Side-chain changes in a nanobody against an ABM domain protein

The starting design is a 126-residue nanobody modelled against an ABM domain-containing protein from Sphingomonadales. Its first two binding loops, CDR1 and CDR2, rest on a helical face of the target, while CDR3 reaches across to a neighboring loop and strand. All structures and binding outcomes here are computational predictions, not measurements.

Target sequence: MAFSFLSRFRIKGECEDEFLALAREMEVLAQQEPGTLHYKFFRLAEPGMFAVHESFVDQQADEAHMAYAHNRPLIARIVDCMDGAYERELLFDLEPHPKG

Starting nanobody sequence: QVQLQESGGGLVQAGGSLRLSCAASGNTYSINSMGWYRQAPGKERELVASITYTGRTNYADSVKGRFTISRDNAKNTVYLQMNSLKPEDTAVYYCAANTYRNLRGGPADLSGADYWGQGTQVTVSS

Computed backbone of the complex, before any changes:
């Protein structure tokens, strides 16, 4: 079963251009990560609010994603752009086991 | 998951200096901010200094100009250089860390830190 979640957060207005550039870079790098199934940022309807959908083959692949040396500084800069806390919601496939 | 180990505490004369270290081990890749709290007997634990992964610092007013926090990301270690020590700096100093997967009060806010060390005693004699 994939390990998936949606994180929602606010970005400081003065940081929005930097955040968008960092988010695009993270998406490009995520395409090259073997255990990362989906990694995409979204703008939400409320101004200044954004989300990221992350899906990994398992929890260990999420840990590998965080541990890549090229990701860690980008993640830290994205976190610097955040205004306050964020909310994380675990996502489960509607089918509880893979189809053969 | 993450363990924090303080070192460098001890007894020092007023006006002296001391350097604390805190090494993180385990799954350290999600750590964002690290820092130091202190607690004197009968008092509430108070923030002394904090530093984010990118190097942004924050200091309590009582230590500004005397204490310097720094961080070595390659070693997952944070340092507190304490100069011009006063008897009122006497306390147990605790290392704390938050992770970016659980940012309750924002990235620089250690008040809801996920991990705490055991503490190291600093005693400043007059």

Residues are numbered sequentially along each chain, without an antibody numbering scheme. In CDR1, the backbones of Thr28 and Tyr29 hydrogen-bond to target Arg72. In CDR2, Thr54 and Arg56 engage target Asp80. In CDR3, Tyr100 lies against target Met66, Ile75 and Val79, and Arg101 forms salt bridges with target Glu54 and Asp62. Each step mutates the current lead, initially this design, and is judged against it.

The first step, p.Tyr100Arg in CDR3, is predicted to destabilize the complex severely. The tyrosine covers target Met66, Ile75 and Val79, and its backbone bonds to target Tyr86. With arginine, no reliable binding arrangement emerges. A charged group is probably a poor match for this hydrophobic patch.

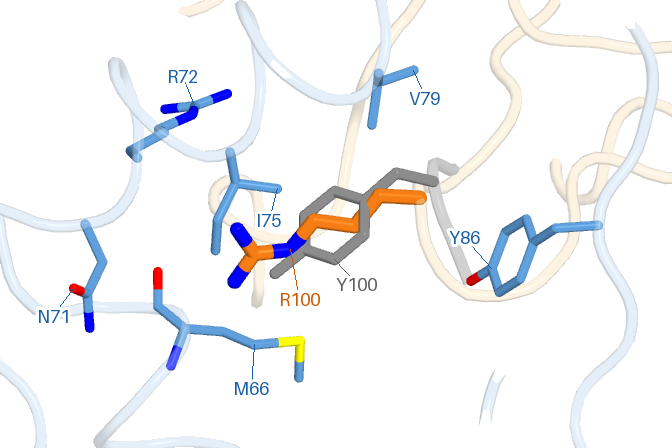
Binder p.Tyr100Arg, with the old side chain in gray, the new one in orange and target residues, including Met66, Ile75 and Val79, in blue. The close-ups each come from a single predicted structure, whose polar contacts are dashed; the discussion ignores those that don't recur across predictions.

If p.Tyr53His were made in CDR2, binding would probably be badly compromised. The tyrosine rests against target Arg72 and Ala76, whereas the histidine variant cannot be placed with confidence. The smaller, more polar ring may cover this surface too poorly.

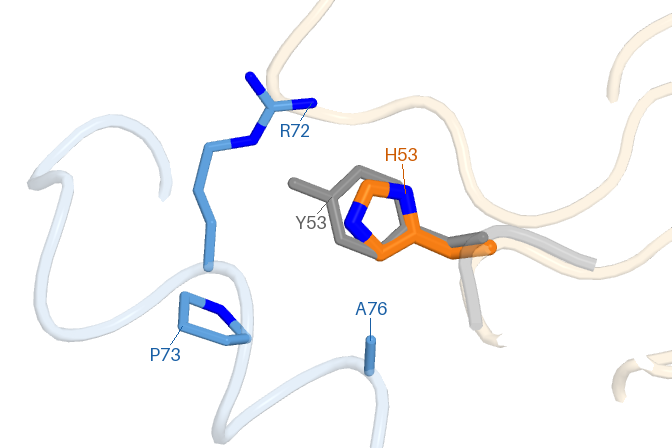
Binder p.Tyr53His beside target Arg72, Pro73 and Ala76.

For the CDR1 variant p.Asn32Trp, predicted affinity declines. Asparagine only grazes target Val79, while tryptophan meets Ala76, Val79 and Asp80. However, binder Thr28 loses its backbone bond to target Arg72, suggesting that the bulky ring gains contact by displacing its own loop.

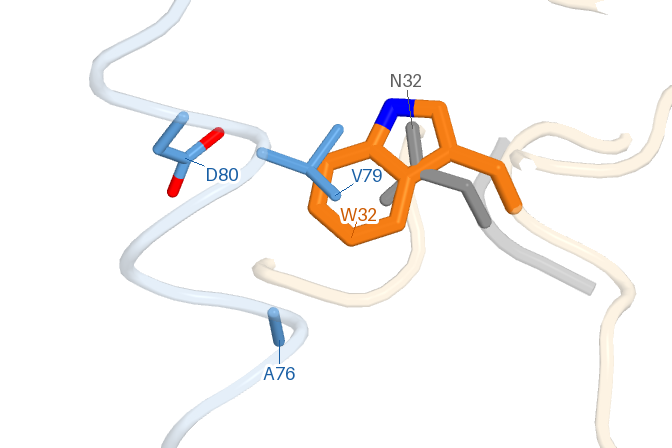
Binder p.Asn32Trp with target Ala76, Val79 and Asp80.

The mutation p.Tyr100Pro likely gives a poorer binder than the current lead. Proline keeps the backbone bond to target Tyr86 and still touches Ile75, but no longer reaches Met66 or Val79. Together with the arginine result, this suggests that the patch needs a large, uncharged side chain.

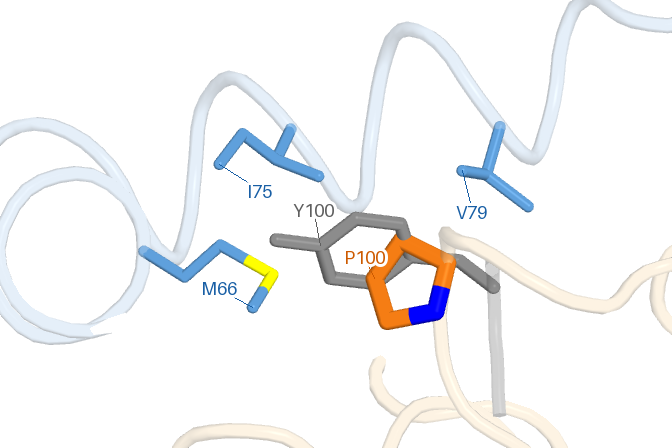
Binder p.Tyr100Pro with target Met66, Ile75 and Val79.

With p.Thr54Arg in CDR2, predicted binding goes down. Threonine touches target Ala76 and hydrogen-bonds to Asp80. Arginine makes a salt bridge with that aspartate, but also presses against target Arg77. Repulsion between the two positive charges may outweigh the new attraction.

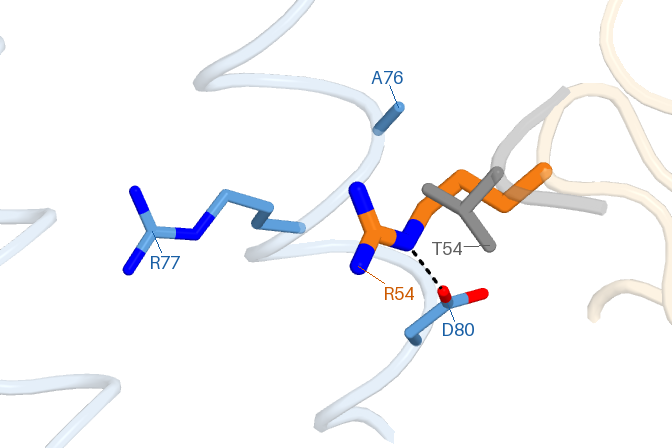
Binder p.Thr54Arg with target Ala76, Arg77 and Asp80.

For p.Tyr29Leu in CDR1, the computed verdict is unfavorable. Leucine preserves the backbone bond to target Arg72 and the contact with Ala67, but gives up Met66. It appears too short to stand in for the aromatic ring.

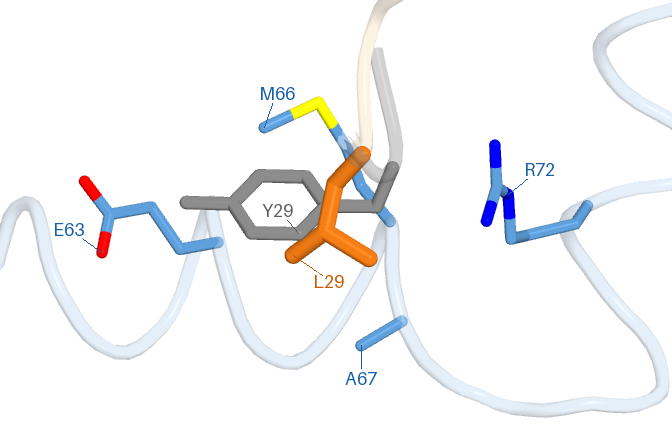
Binder p.Tyr29Leu with target Glu63, Met66, Ala67 and Arg72.

At the same position, p.Tyr29Arg is predicted to destabilize the complex. Arginine also keeps target Ala67 and Arg72 while losing Met66, and binder Thr28 loses its own bond to Arg72. Length alone does not seem to replace the flat face of tyrosine.

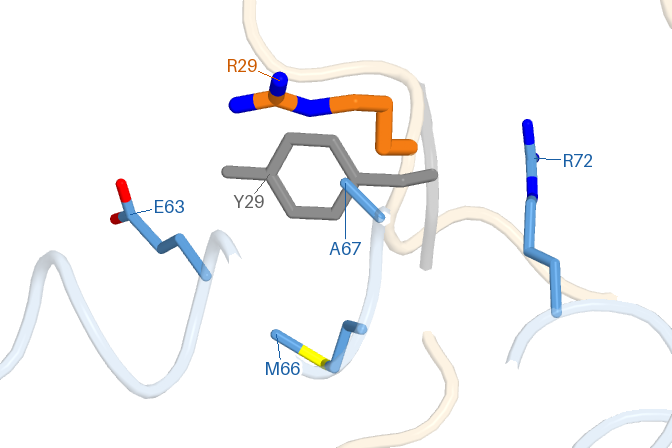
Binder p.Tyr29Arg with target Glu63, Met66, Ala67 and Arg72.

If p.Asn102Gln were made in CDR3, binding would probably be much the same. Both amides only brush target Tyr86, so the extra methylene has little to act on. The starting design remains the current lead.

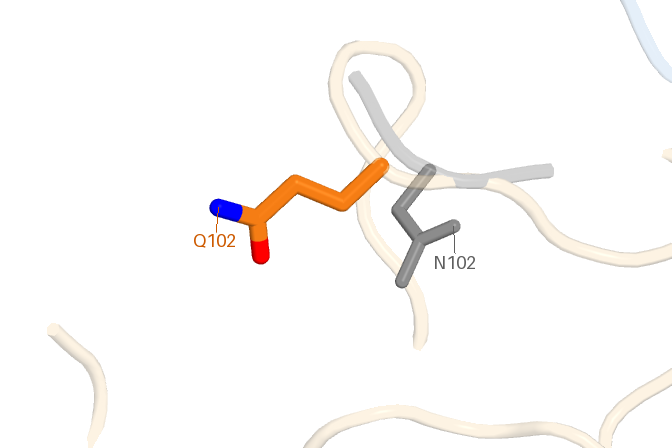
Binder p.Asn102Gln, with no target residue near enough to draw.

For the p.Tyr53Thr variant, modelled affinity declines. Threonine retains contact with target Ala76 but not Arg72, and binder Thr28 and Tyr29 both lose their backbone bonds to that arginine. The tyrosine may therefore hold Arg72 in position for CDR1, a role that smaller residues fill poorly.

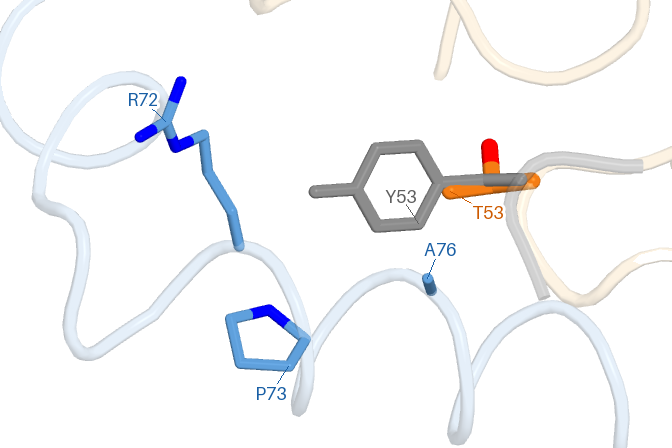
Binder p.Tyr53Thr beside target Arg72, Pro73 and Ala76.

The CDR3 mutation p.Gly106Asn likely gives a better binder than the current lead. Glycine scarcely reaches target Gly84 and Ala85, whereas asparagine settles against both. Binder Leu103 leaves target Tyr86, and new backbone hydrogen bonds link binder Tyr100 and Leu103 to target Arg88, and binder Asn102 to target Tyr86. The added side chain seems to seat CDR3 along the target's loop and strand. This variant becomes the current lead.

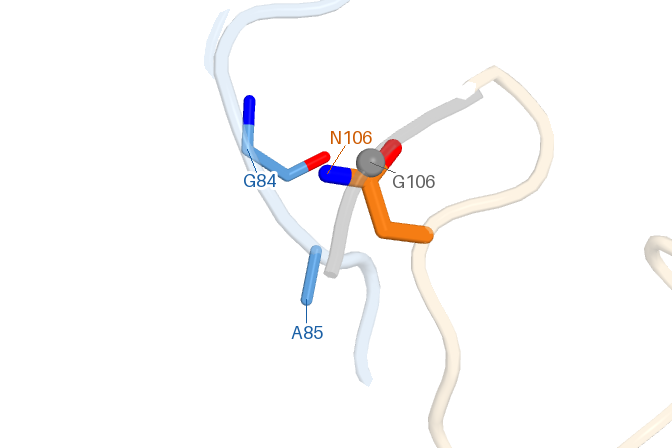
Binder p.Gly106Asn with target Gly84 and Ala85.

With p.Ala108Phe in CDR3, predicted binding goes down sharply. Alanine lightly touches target Val79, but phenylalanine finds no lasting partner. Binder Leu103 shifts onto target Val79 and Tyr86, while binder Tyr100 and Asn102 lose their backbone bonds to the target. The ring probably forces the loop to rearrange.

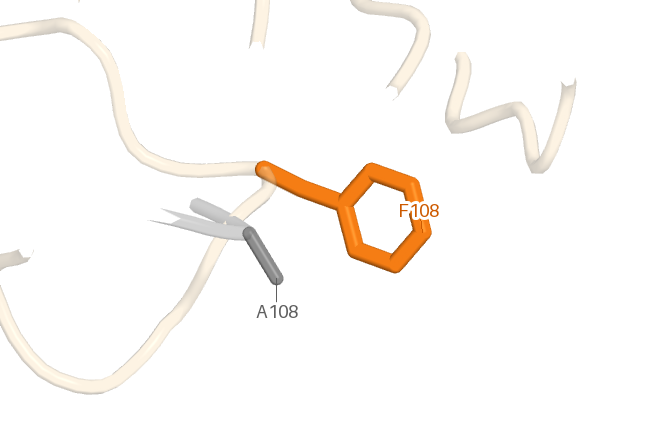
Binder p.Ala108Phe, with the old binder overlaid on the new pose and no target residue near enough to draw.

Next door, the computed verdict on p.Pro107Arg is unfavorable. In the current lead, proline nestles against target Val79, Met82 and Tyr86, whereas arginine merely skims Ala85. The backbone bonds from binder Tyr100 to target Arg88 and from binder Gly105 to target Tyr86 also disappear. Proline likely supplies both a nonpolar surface and a rigid turn.

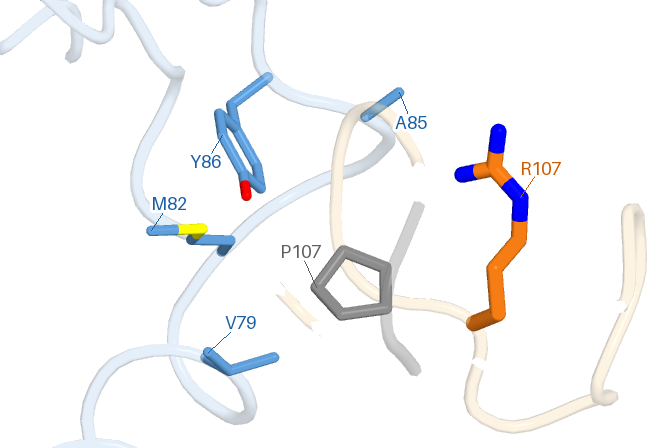
Binder p.Pro107Arg with target Val79, Met82, Ala85 and Tyr86.

The mutation p.Leu103His in CDR3 is predicted to stabilize the complex. Histidine keeps the main-chain pairing with target Arg88 but drops leucine's side-chain contacts with Arg88 and Leu90. Elsewhere, binder Asn106 gains a hydrogen bond to the backbone of target Gly84, and binder Tyr53 and Tyr100 gain contact with target Pro73 and Val79, respectively. Binder Arg101 lets go of target Asp62 and Met66. The local contacts do not explain the gain, which may come from this wider resettling. The variant, carrying both Asn106 and His103, becomes the current lead.

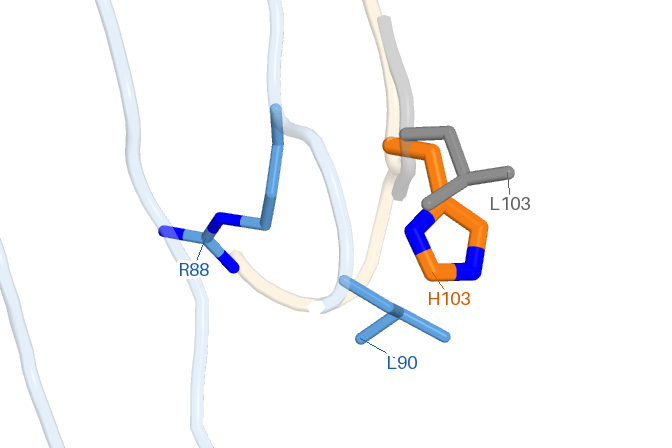
Binder p.Leu103His with target Arg88 and Leu90.

If p.Thr54Ile were made, binding would probably be severely compromised. Isoleucine touches target Ala76, Arg77 and Asp80, but has no hydroxyl to bond with the aspartate. Binder Arg101 regains its salt bridges, yet CDR3 loses its hydrogen bonds to target Gly84, Tyr86 and Arg88. With arginine also disfavored here, the site appears to suit a small polar residue.

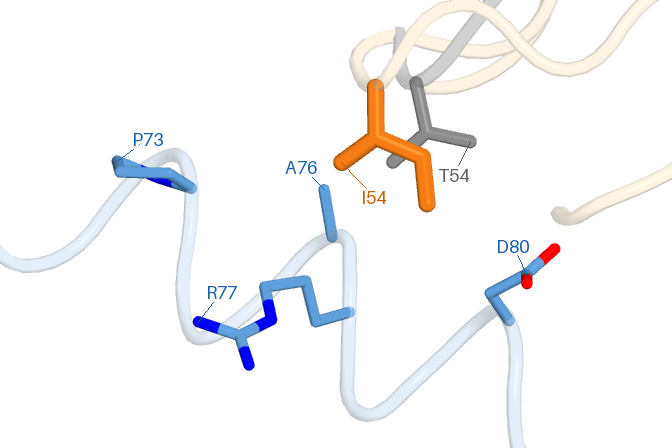
Binder p.Thr54Ile with target Pro73, Ala76, Arg77 and Asp80.

For the p.Tyr29Ile variant, predicted affinity declines steeply. In the current lead, the tyrosine also touches and hydrogen-bonds to target Glu63. Isoleucine keeps Met66 and Ala67 but loses both Glu63 and the backbone bond to Arg72. Contact with Met66 is thus not enough, and tyrosine's combination of ring, reach and hydroxyl probably matters.

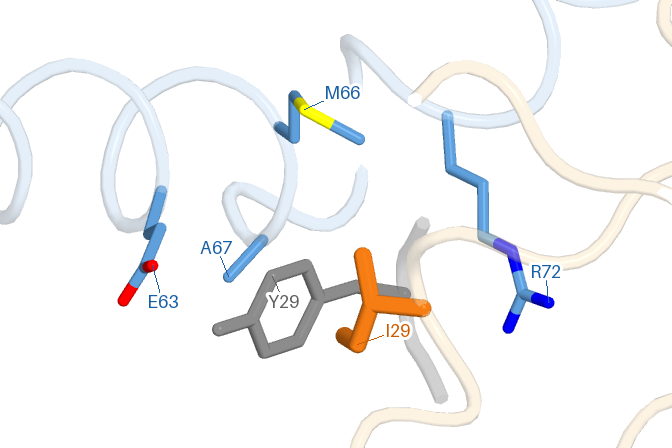
Binder p.Tyr29Ile with target Glu63, Met66, Ala67 and Arg72.

The CDR1 mutation p.Ile31Leu likely gives a far poorer binder than the current lead. Both residues bond to target Arg72 through their backbone, so the direct contacts offer no explanation. Binder Arg101 again recovers its salt bridges, while binder Tyr29, Tyr53 and His103 lose their links to target Glu63, Pro73 and Arg88, respectively. The altered branching may disturb the shape of CDR1.

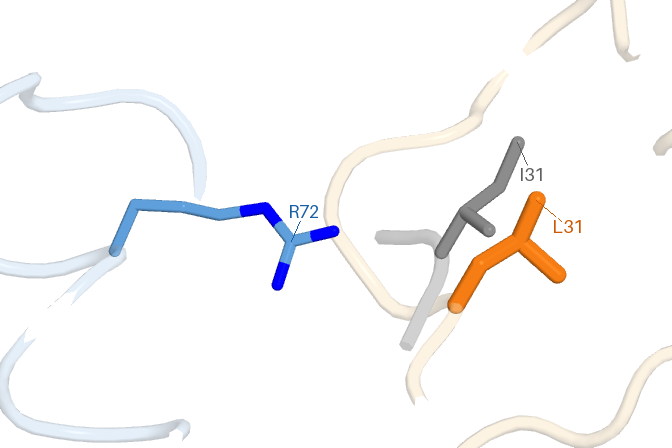
Binder p.Ile31Leu with target Arg72.

The best design overall is p.Leu103His/p.Gly106Asn, predicted to bind far better than the starting design, with a confidently modelled interface.

Final nanobody sequence: QVQLQESGGGLVQAGGSLRLSCAASGNTYSINSMGWYRQAPGKERELVASITYTGRTNYADSVKGRFTISRDNAKNTVYLQMNSLKPEDTAVYYCAANTYRNHRGNPADLSGADYWGQGTQVTVSS

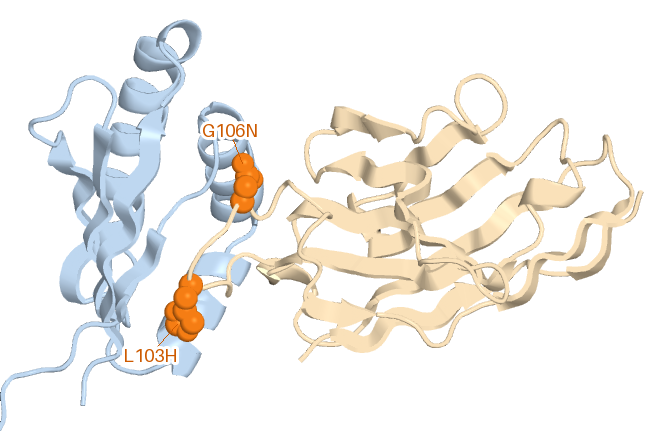
The final complex, with the target in pale blue, the binder in pale orange and the side chains of His103 and Asn106 as orange spheres.

On the target's helical face, the predictions favor three binder tyrosines: Tyr29 against Glu63, Met66 and Ala67, Tyr53 against Arg72, Pro73 and Ala76, and Tyr100 over Met66, Ile75 and Val79. They also favor a CDR1 that keeps Ile31 and presents its backbone to target Arg72, and a small hydrogen-bonding residue at binder position 54, which joins Arg56 in engaging target Asp80.

Along the target's loop and strand, they favor main-chain pairing, with binder His103 opposite Arg88 and binder Gly105 opposite Tyr86. Binder Asn106 adds a polar contact to target Gly84, and binder Pro107 covers target Val79 and Tyr86. They disfavor smaller or charged replacements for the tyrosines, arginine at binder positions 54 and 107, a nonpolar residue at 54, and bulky rings at 32 and 108. Extra contacts or salt bridges bring no predicted benefit in the variants that also lose backbone hydrogen bonds to the target.